# Swapping side chains on a nanobody against BolA

The target was the bacterial protein BolA: MSRLMNRKQRIETALQKNLALAHLEVDDESSGHQVPQGSESHFKVVAVSNDFENKTKVARHRLINDFLKDEFKMGLHALSLHLYTNEEWQMQKAKGAPKTPDCQRMKK

The starting nanobody, numbered sequentially rather than by an antibody scheme: QVQLVESGGGLVQAGGSLRLSCAASRSLSRYSTVGWYRQAPGKQRELVADIYSLGLTIYADSVKGRFTIARDNAKNTAYLQMNSLKPEDTAVYYCNAYRLGSGTENLWGQGTQVTVSS

Predicted complex (target, then binder):
């Protein structure tokens, strides 16, 4: 018999079906809120896809919320969304300047 | 925490090949990218190749068509196959694993020297 998917797995499946993803991370953050155990109510999503090109932050959020509308009907309460194009992700890495490996302090 | 160790560097004649390996002490599957950077004398460190967790690859224009990146999550290892090497590929090559999601992690190896003689 097939196993029932939890909300994390359903979110992952829905996003992978609707987006050409380079990266996806879905975290259940419900334990950090005052909700019953097992609520599966608060999630964080990090997604990297060029399907976000030419979309504002608001438009990207609306797109994700639309893909997940059935989950909101079934108890998803909040999403924290971190949505990047492939180029934006590379620029974020570059702006943060990769930390130099611990190659001893440079005193001068 | 996760440690990255590069190997496979050395001296090679122009036109030759090397394969770099980056061994991780734990799983790389949580990192959004694993990649290779290089730093030549007098230059800033530059991205050579990245591979995303879902398989998309990105290459610097200067190495496209000559270098191939792969990751083997079962072995916690990333590879850089470097073909048709040129003297301008001479640099220290660093493995990098980067994750921003549930907390920023930006891990670097100690580097391995690649020297391409003409």
């Amino acid at each position: 018999m097939s196993r029932l998917m939890n909300r994390k797995q359903r979110i992952e499946t829905a996003l992978q079906k609707n987006l050409a993803l380079a990266h996806l991370e879905v975290d259940d953050e419900s334990s950090g809120h005052q909700v019953p155990q097992g609520s599966e109510s608060h999630f964080k999503v990090v997604a990297v896809s060029n399907d976000f090109e030419n979309k504002t932050k608001v438009a990207r959020h609306r797109l994700i919320n639309d893909f997940l509308k059935d989950e909101f009907k079934m108890g998803l309460h909040a999403l924290s969304l971190h949505l990047y194009t492939n180029e934006e992700w590379q620029m974020q890495k570059a702006k943060g300047a990769p930390k130099t490996p611990d190659c001893q302090r440079m005193k001068k | 925490q996760v440690q990255l160790v590069e190997s496979g560097g050395g001296l090679v004649q122009a036109g030759g090949s090397l394969r770099l390996s980056c061994a991780a002490s734990r799983s790389l599957s949580r990192y959004s990218t694993v990649g290779w950077y290089r730093q030549a004398p007098g230059k800033q460190r530059e991205l050579v190749a990245d591979i995303y967790s879902l398989g998309l690859t990105i290459y610097a224009d200067s190495v496209k068509g000559r270098f191939t990146i792969a990751r083997d999550n079962a072995k916690n290892t990333a590879y850089l196959q470097m073909n048709s090497l040129k003297p301008e590929d001479t640099a220290v090559y660093y493995c990098n694993a980067y994750r921003l999601g549930s907390g920023t992690e930006n891990l670097w190896g100690q580097g391995t020297q690649v020297t391409v003689s003409s």

Every structure and effect on binding described here was computed, not measured in an experiment.

## 1. S32A + Y52F

The binder's S32, in CDR1, rested against target H23 and W89. Its Y52, in CDR2, lay on target A22 and W89 and hydrogen-bonded to Q90 and the N86 backbone. Compared with the starting design, the variant showed a large gain in predicted affinity and became the current lead.

Both new residues kept the packing, though F52 gave up the hydrogen bonds. Binder R30 also gained salt bridges to target E25 and D27. Less polar side chains may suit the surface around W89, but neither swap was tested alone.

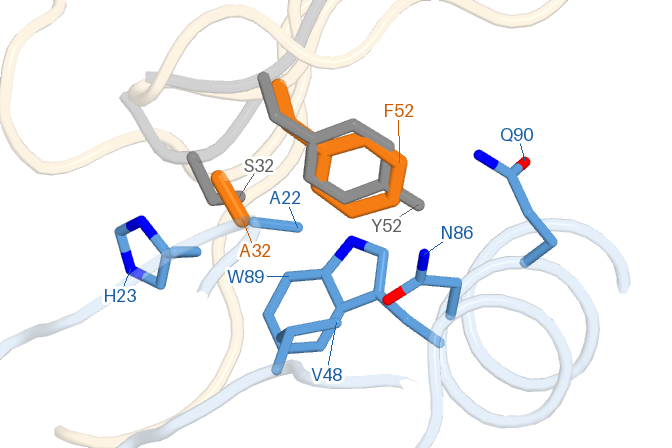
S32A + Y52F beside target A22, H23 and W89, with old side chains gray, new ones orange and target residues blue. Here and below, any dashes link polar atoms that lie close in one sampled model; the text goes by what most predictions agree on, which may be fewer bonds.

## 2. F52L

The binder's F52 lay against target A22 and W89. Judged against the current lead, leucine conferred much weaker predicted binding.

L52 still touched both and reached target V48, but binder R30 lost its salt bridges. A flat aromatic ring probably fits this patch better than a smaller, branched side chain.

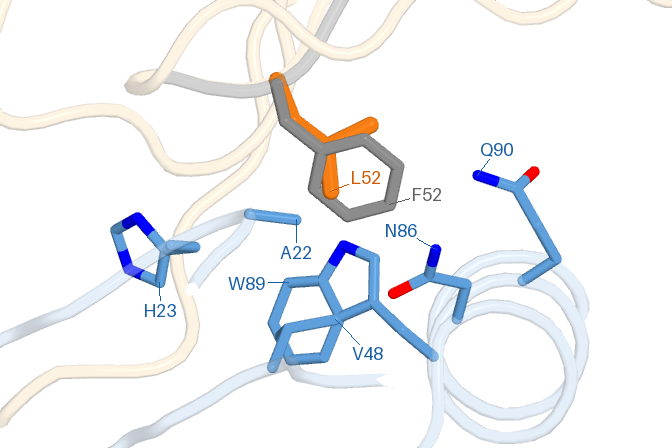
F52L among target A22, V48 and W89.

## 3. N96R + Y98I

In CDR3, N96 grazed target K93, while Y98 lay along W89, Q92 and K93 and hydrogen-bonded to the Q92 backbone. This variant came out with a loss of predicted affinity.

R96 bonded to the K93 backbone, but I98 no longer reached Q92, and binder D50 lost its hydrogen bond to target Q90. Removing the ring could be responsible, as could placing a positive charge near a lysine.

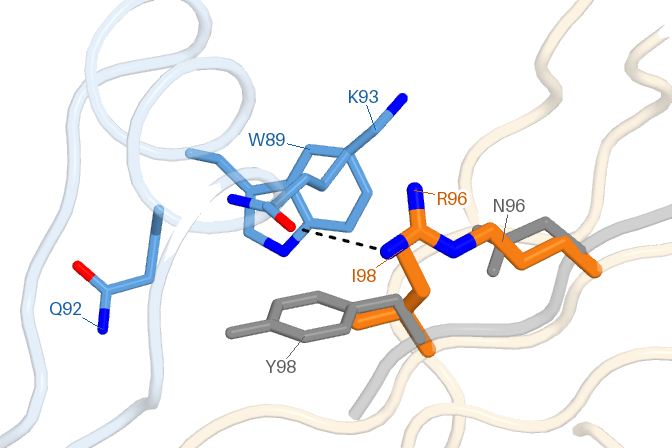
N96R + Y98I beside target W89, Q92 and K93.

## 4. L54V

L54, in CDR2, nestled against target L21, A22 and H23, with a backbone-to-backbone hydrogen bond to A22. With L54V, predicted affinity fell sharply.

The variant could not be placed reliably on the target. Valine is shorter and branches closer to the backbone, so it may struggle to preserve that arrangement.

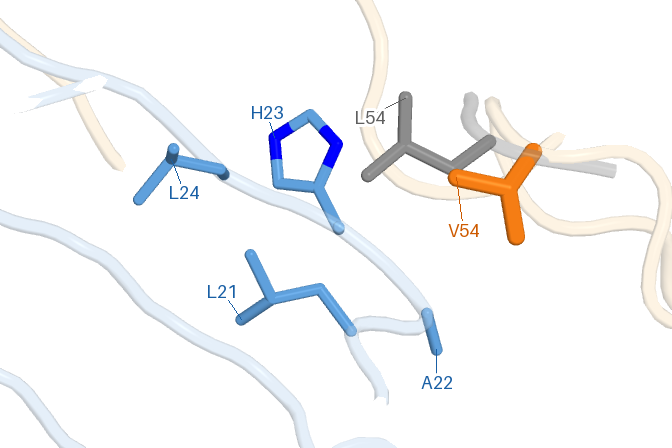
The L54V site beside target L21, A22 and H23.

## 5. L100I

L100, in CDR3, touched target Y84, W89 and Q92. L100I was predicted to be a wash, and the lead stood.

Isoleucine kept Y84 and W89 but let go of Q92, while binder T33 gained a hydrogen bond to W89. The two similarly sized, nonpolar side chains appeared roughly interchangeable here.

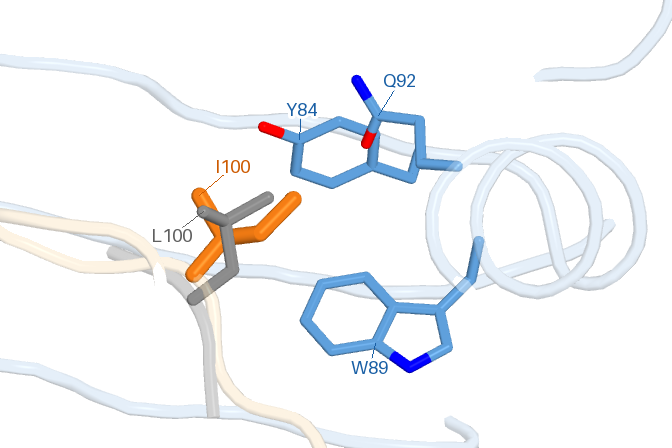
L100I beside target Y84, W89 and Q92.

## 6. D50W

D50, in CDR2, formed a hydrogen bond with target Q90 and a salt bridge with K93. The computed binding call for D50W was a large loss.

No dependable model of the complex emerged. Tryptophan removes the charge that complemented K93 and adds considerable bulk, and either could have hurt.

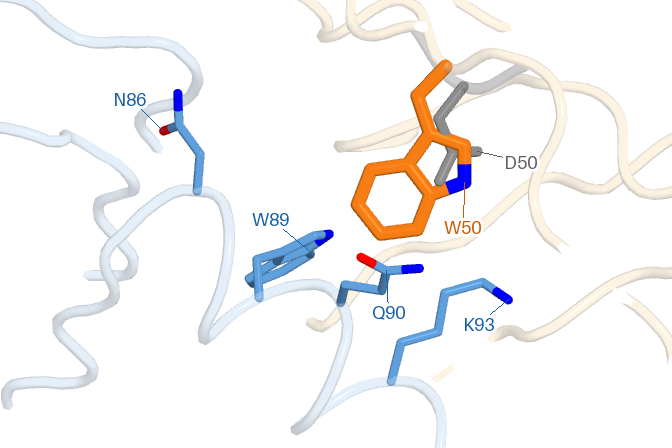
The D50W site beside target Q90 and K93.

## 7. Y98F

The binder's Y98 lay along target W89, Q92 and K93, bonding to the Q92 backbone. Compared with the current lead, the binder carrying Y98F showed a gain in predicted affinity and took its place.

F98 kept the packing without the hydrogen bond. The ring therefore seemed to be the useful part. A hydroxyl must shed water to enter an interface, and this one may not have repaid that cost.

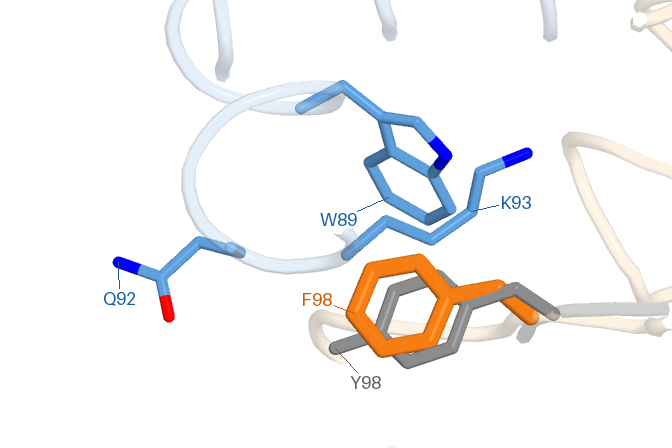
Y98F against target W89, Q92 and K93.

## 8. Y31E + R99N

Y31, in CDR1, only brushed target H23, while R99, in CDR3, formed a salt bridge with E25. Judged against the current lead, the pair conferred weaker predicted binding.

The binder shifted, and E31 paired with target K8 but sat near the negatively charged E12, E25 and D27. N99 touched E25 without a salt bridge, and binder R30 lost its own. Making the binder more negative beside an acidic patch was plausibly the problem.

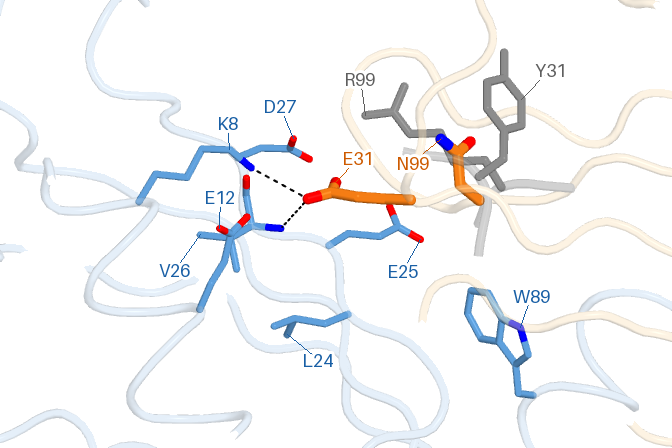
Y31E + R99N near target K8, E12, E25 and D27.

## 9. L100Y

The binder's L100 sat against target Y84, W89 and Q92. The tyrosine variant brought a predicted affinity gain and became the current lead.

Y100 kept those contacts and added a hydrogen bond to Q92. At target E25, a hydrogen bond from binder S102 replaced the R99 salt bridge. A larger ring with a polar tip probably made fuller use of this partly aromatic surface.

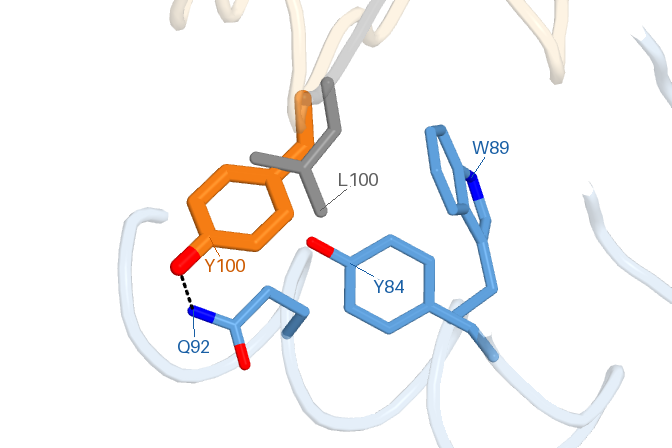
L100Y against target Y84, W89 and Q92.

## 10. L54E + G101H + N106L

The binder's L54 gripped target L21 through H23. In CDR3, G101 skimmed target K44, V46, H82 and Y84, and N106 skimmed K93, G96 and A97. With these swaps, predicted affinity dropped steeply.

The binder's position was too uncertain to read contacts from. Putting a charge against nonpolar L21 and A22 was one likely cause, though the other swaps may have contributed.

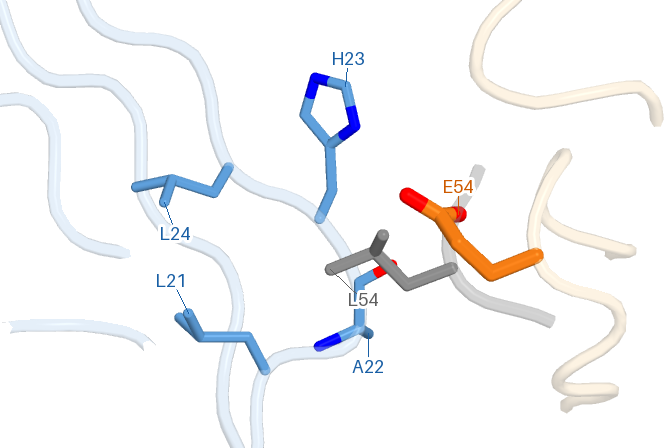
The L54E site beside target L21, A22 and H23.

## 11. I58N + S102G + N106S

I58, in CDR2, leaned on target Q90. In CDR3, S102 hydrogen-bonded to target E25, and N106 lightly touched K93, G96 and A97. The combination was a predicted improvement and became the current lead.

N58 and S106 made only glancing contact, and G102 had no lasting partner. Binder Y100, however, left target Q92 to settle against V46 and H82, hydrogen-bonding to the latter. Smaller CDR3 residues may have let the loop seat better, but no single swap could be credited.

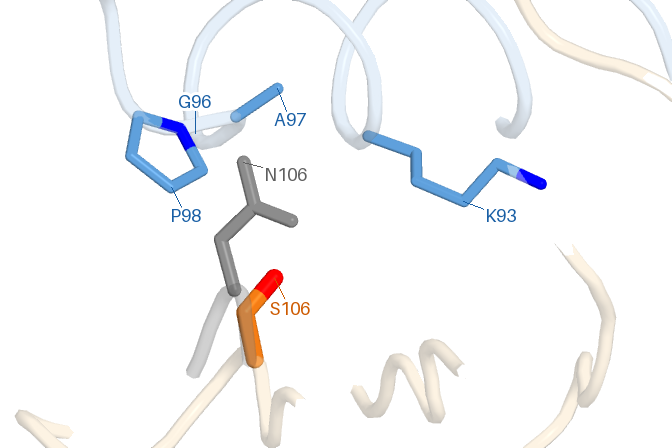
N106S near target K93, G96, A97 and P98.

## 12. F52Q

The binder's F52 now sat among target A22, V48, N86 and W89. The computed call for F52Q was a large loss of binding.

Modelling gave no trustworthy pose. Flexible, polar glutamine is probably a poor substitute for a ring in this mostly nonpolar site.

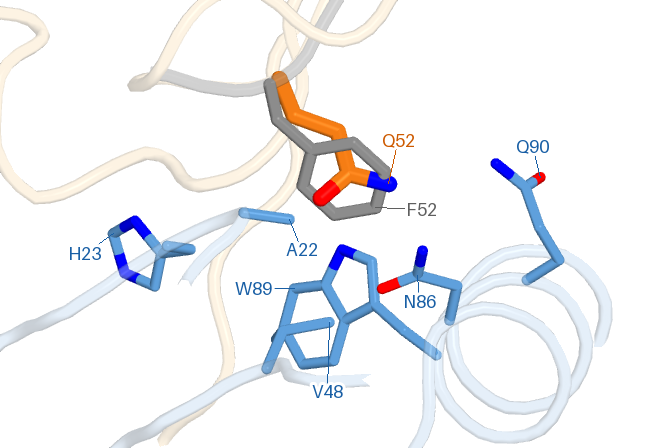
The F52Q site among target A22, V48, N86 and W89.

## 13. S53G + F98Y + Y100P

S53, in CDR2, hydrogen-bonded to target H23. Binder F98 lay along target W89, Q92 and K93, and Y100 covered V46, H82, Y84 and W89. Compared with the current lead, this binder showed a large loss of predicted affinity.

Its placement was unresolved. F98Y undid an earlier gain, glycine removed the hydroxyl that bonded to H23, and proline replaced a well-seated ring while constraining the backbone. Any of these could have mattered.

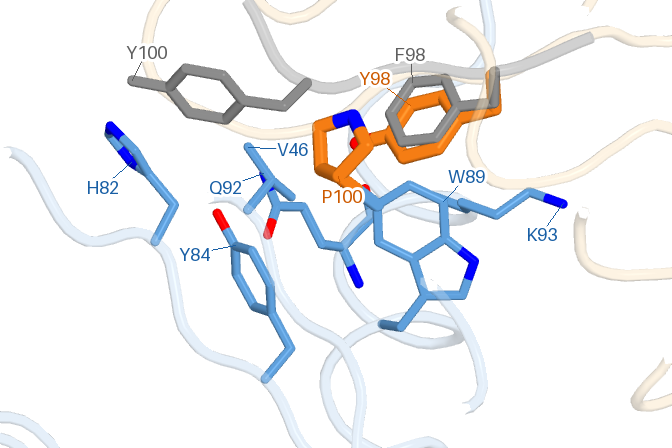
The F98Y and Y100P sites near target H82, Y84, W89 and K93.

## 14. D50Q + L56T

The binder's D50 engaged target Q90 and K93, and L56, in CDR2, rested on A22. Judged against the current lead, the pair conferred far weaker predicted binding.

Q50 hydrogen-bonded to both partners but could not form the salt bridge. T56 only grazed target A22 and N86, and the binder shifted. Together with D50W, this suggested that the negative charge matters, although L56T may share the blame.

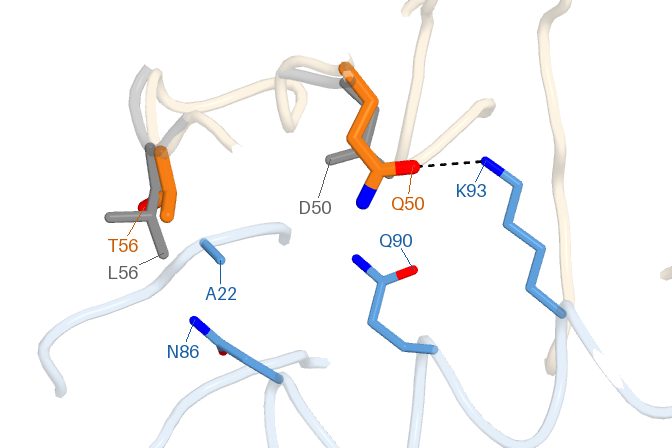
D50Q + L56T near target A22, N86, Q90 and K93.

## 15. L54V

This swap returned on the newer lead, where binder L54 still held target L21, A22 and H23. The variant again produced a large predicted affinity loss.

This time the contacts could be read. V54 touched L21 and A22 but lost H23 and the backbone hydrogen bond. A new bond from binder S53 to the A22 backbone apparently did not compensate, suggesting that leucine's shape matters as well as its hydrophobicity.

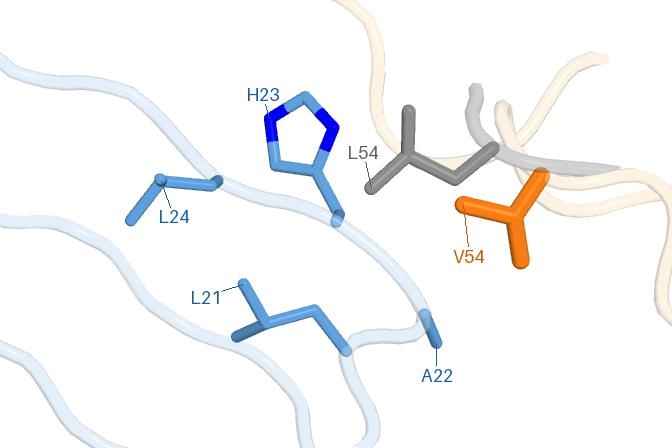
L54V against target L21, A22 and H23.

## 16. S29L + L54W + Y100N

S29, in CDR1, brushed target H23. Binder L54 held target L21 through H23, and Y100 covered V46, H82, Y84 and W89. With these swaps, predicted affinity fell a long way.

No convincing bound arrangement was found. Tryptophan may be too large at 54 and asparagine too small and polar at 100, but their effects could not be separated from each other or from S29L.

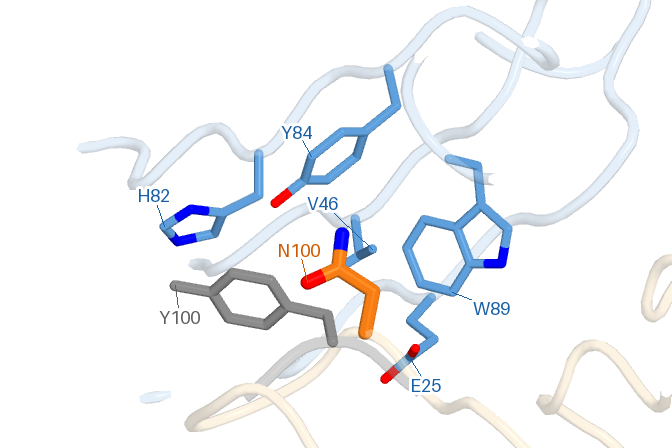
Y100N, laid onto the earlier design's pose, near target V46, H82, Y84 and W89.

## 17. T33P + F52M + L56F

T33, in CDR1, touched and hydrogen-bonded to target W89. Binder F52 sat among target A22, V48, N86 and W89, and L56 rested on A22. The combination was predicted to be a major setback.

P33 touched K93 instead of W89, M52 lost N86, and F56 added L21. Binder A32 also lost contact with W89. A looser hold on that tryptophan may have outweighed the extra packing at 56.

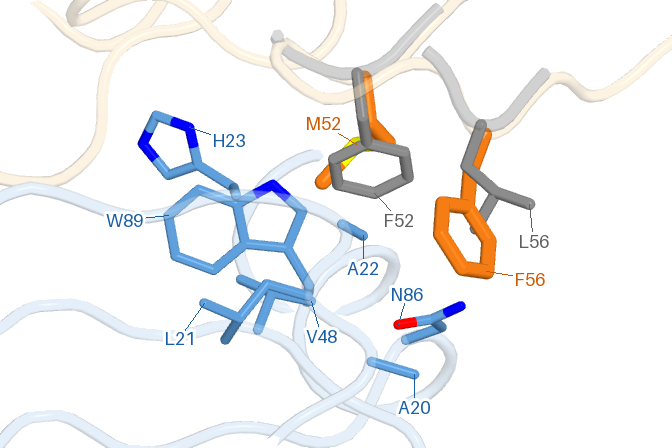
F52M and L56F near target L21, A22, V48 and W89.

## 18. Y31E + F52Y

The binder's Y31 made slight contact with target H23, while F52 occupied its site beside W89. The computed binding call for the pair was a loss.

The pose moved, and Y52 regained hydrogen bonds to target Q90 and the N86 backbone. As in variant 8, E31 paired with target K8 but sat near acidic E12 and D27, and binder R30 lost its salt bridges. That repetition pointed toward E31, though R30 had also lacked those bridges in the starting design, which carried Y52.

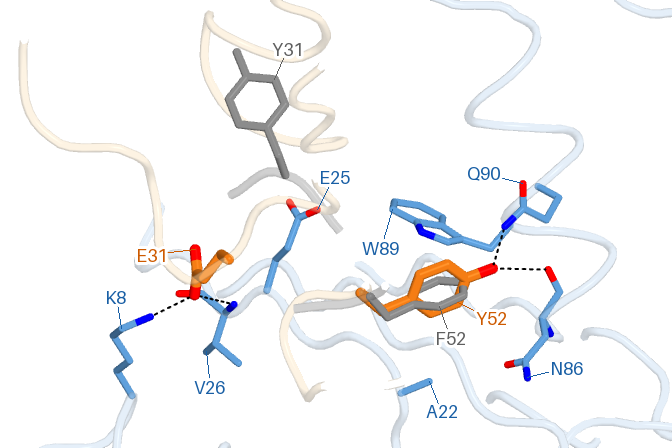
Y31E + F52Y near target K8, E25, N86, W89 and Q90.

## 19. S29N + L56I

The binder's S29 grazed target H23, and L56 lay on A22. Compared with the current lead, this variant showed essentially no change in predicted affinity and was not carried forward.

N29 and I56 made the same contacts as their predecessors, so both positions appeared to tolerate conservative swaps.

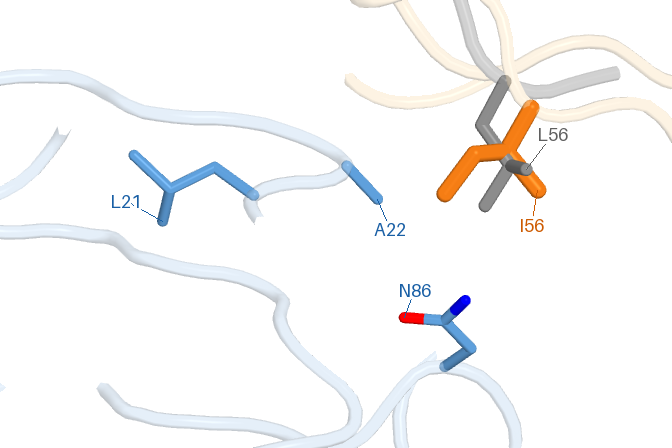
L56I beside target L21, A22 and N86.

## What BolA wants from a binder

The best design was variant 11, carrying S32A + Y52F + I58N + Y98F + L100Y + S102G + N106S. Its modelled interface was confident and its predicted binding far stronger than the starting design's.

Its sequence: QVQLVESGGGLVQAGGSLRLSCAASRSLSRYATVGWYRQAPGKQRELVADIFSLGLTNYADSVKGRFTIARDNAKNTAYLQMNSLKPEDTAVYYCNAFRYGGGTESLWGQGTQVTVSS

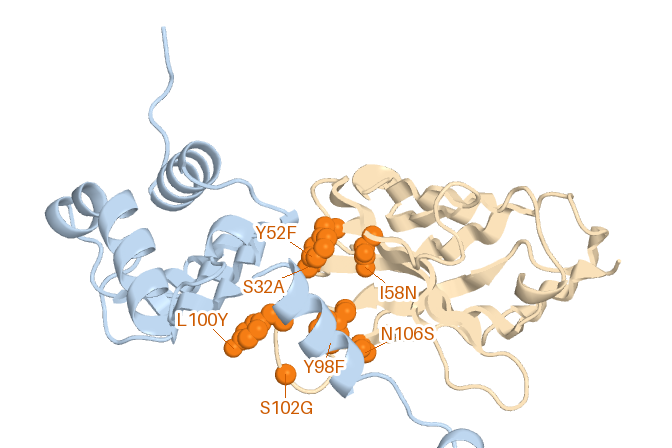
The final complex, with the target pale blue, the binder pale orange and side chains that differ from the start as orange spheres.

The predictions favored surrounding target W89 with aromatic rings: phenylalanine at binder positions 52 and 98, and tyrosine at 100, where it also reached target V46, H82 and Y84. Small A32 and T33 completed that cluster. Binder position 54 did best as leucine, against target L21 through H23, with its backbone bonded to A22.

They also favored complementary charges, with binder D50 facing target K93 and binder R30 facing E25 and D27. Binder positions 29 and 56 accepted conservative swaps, and trimming 58, 102 and 106 helped as a group.

The predictions argued against removing the ring at binder position 52, replacing L54 even with valine, neutralizing D50, or bringing a negative charge near the target's acidic patch. Extra hydrogen bonds were no guarantee of progress: at position 98, the ring was predicted to bind better without its hydroxyl.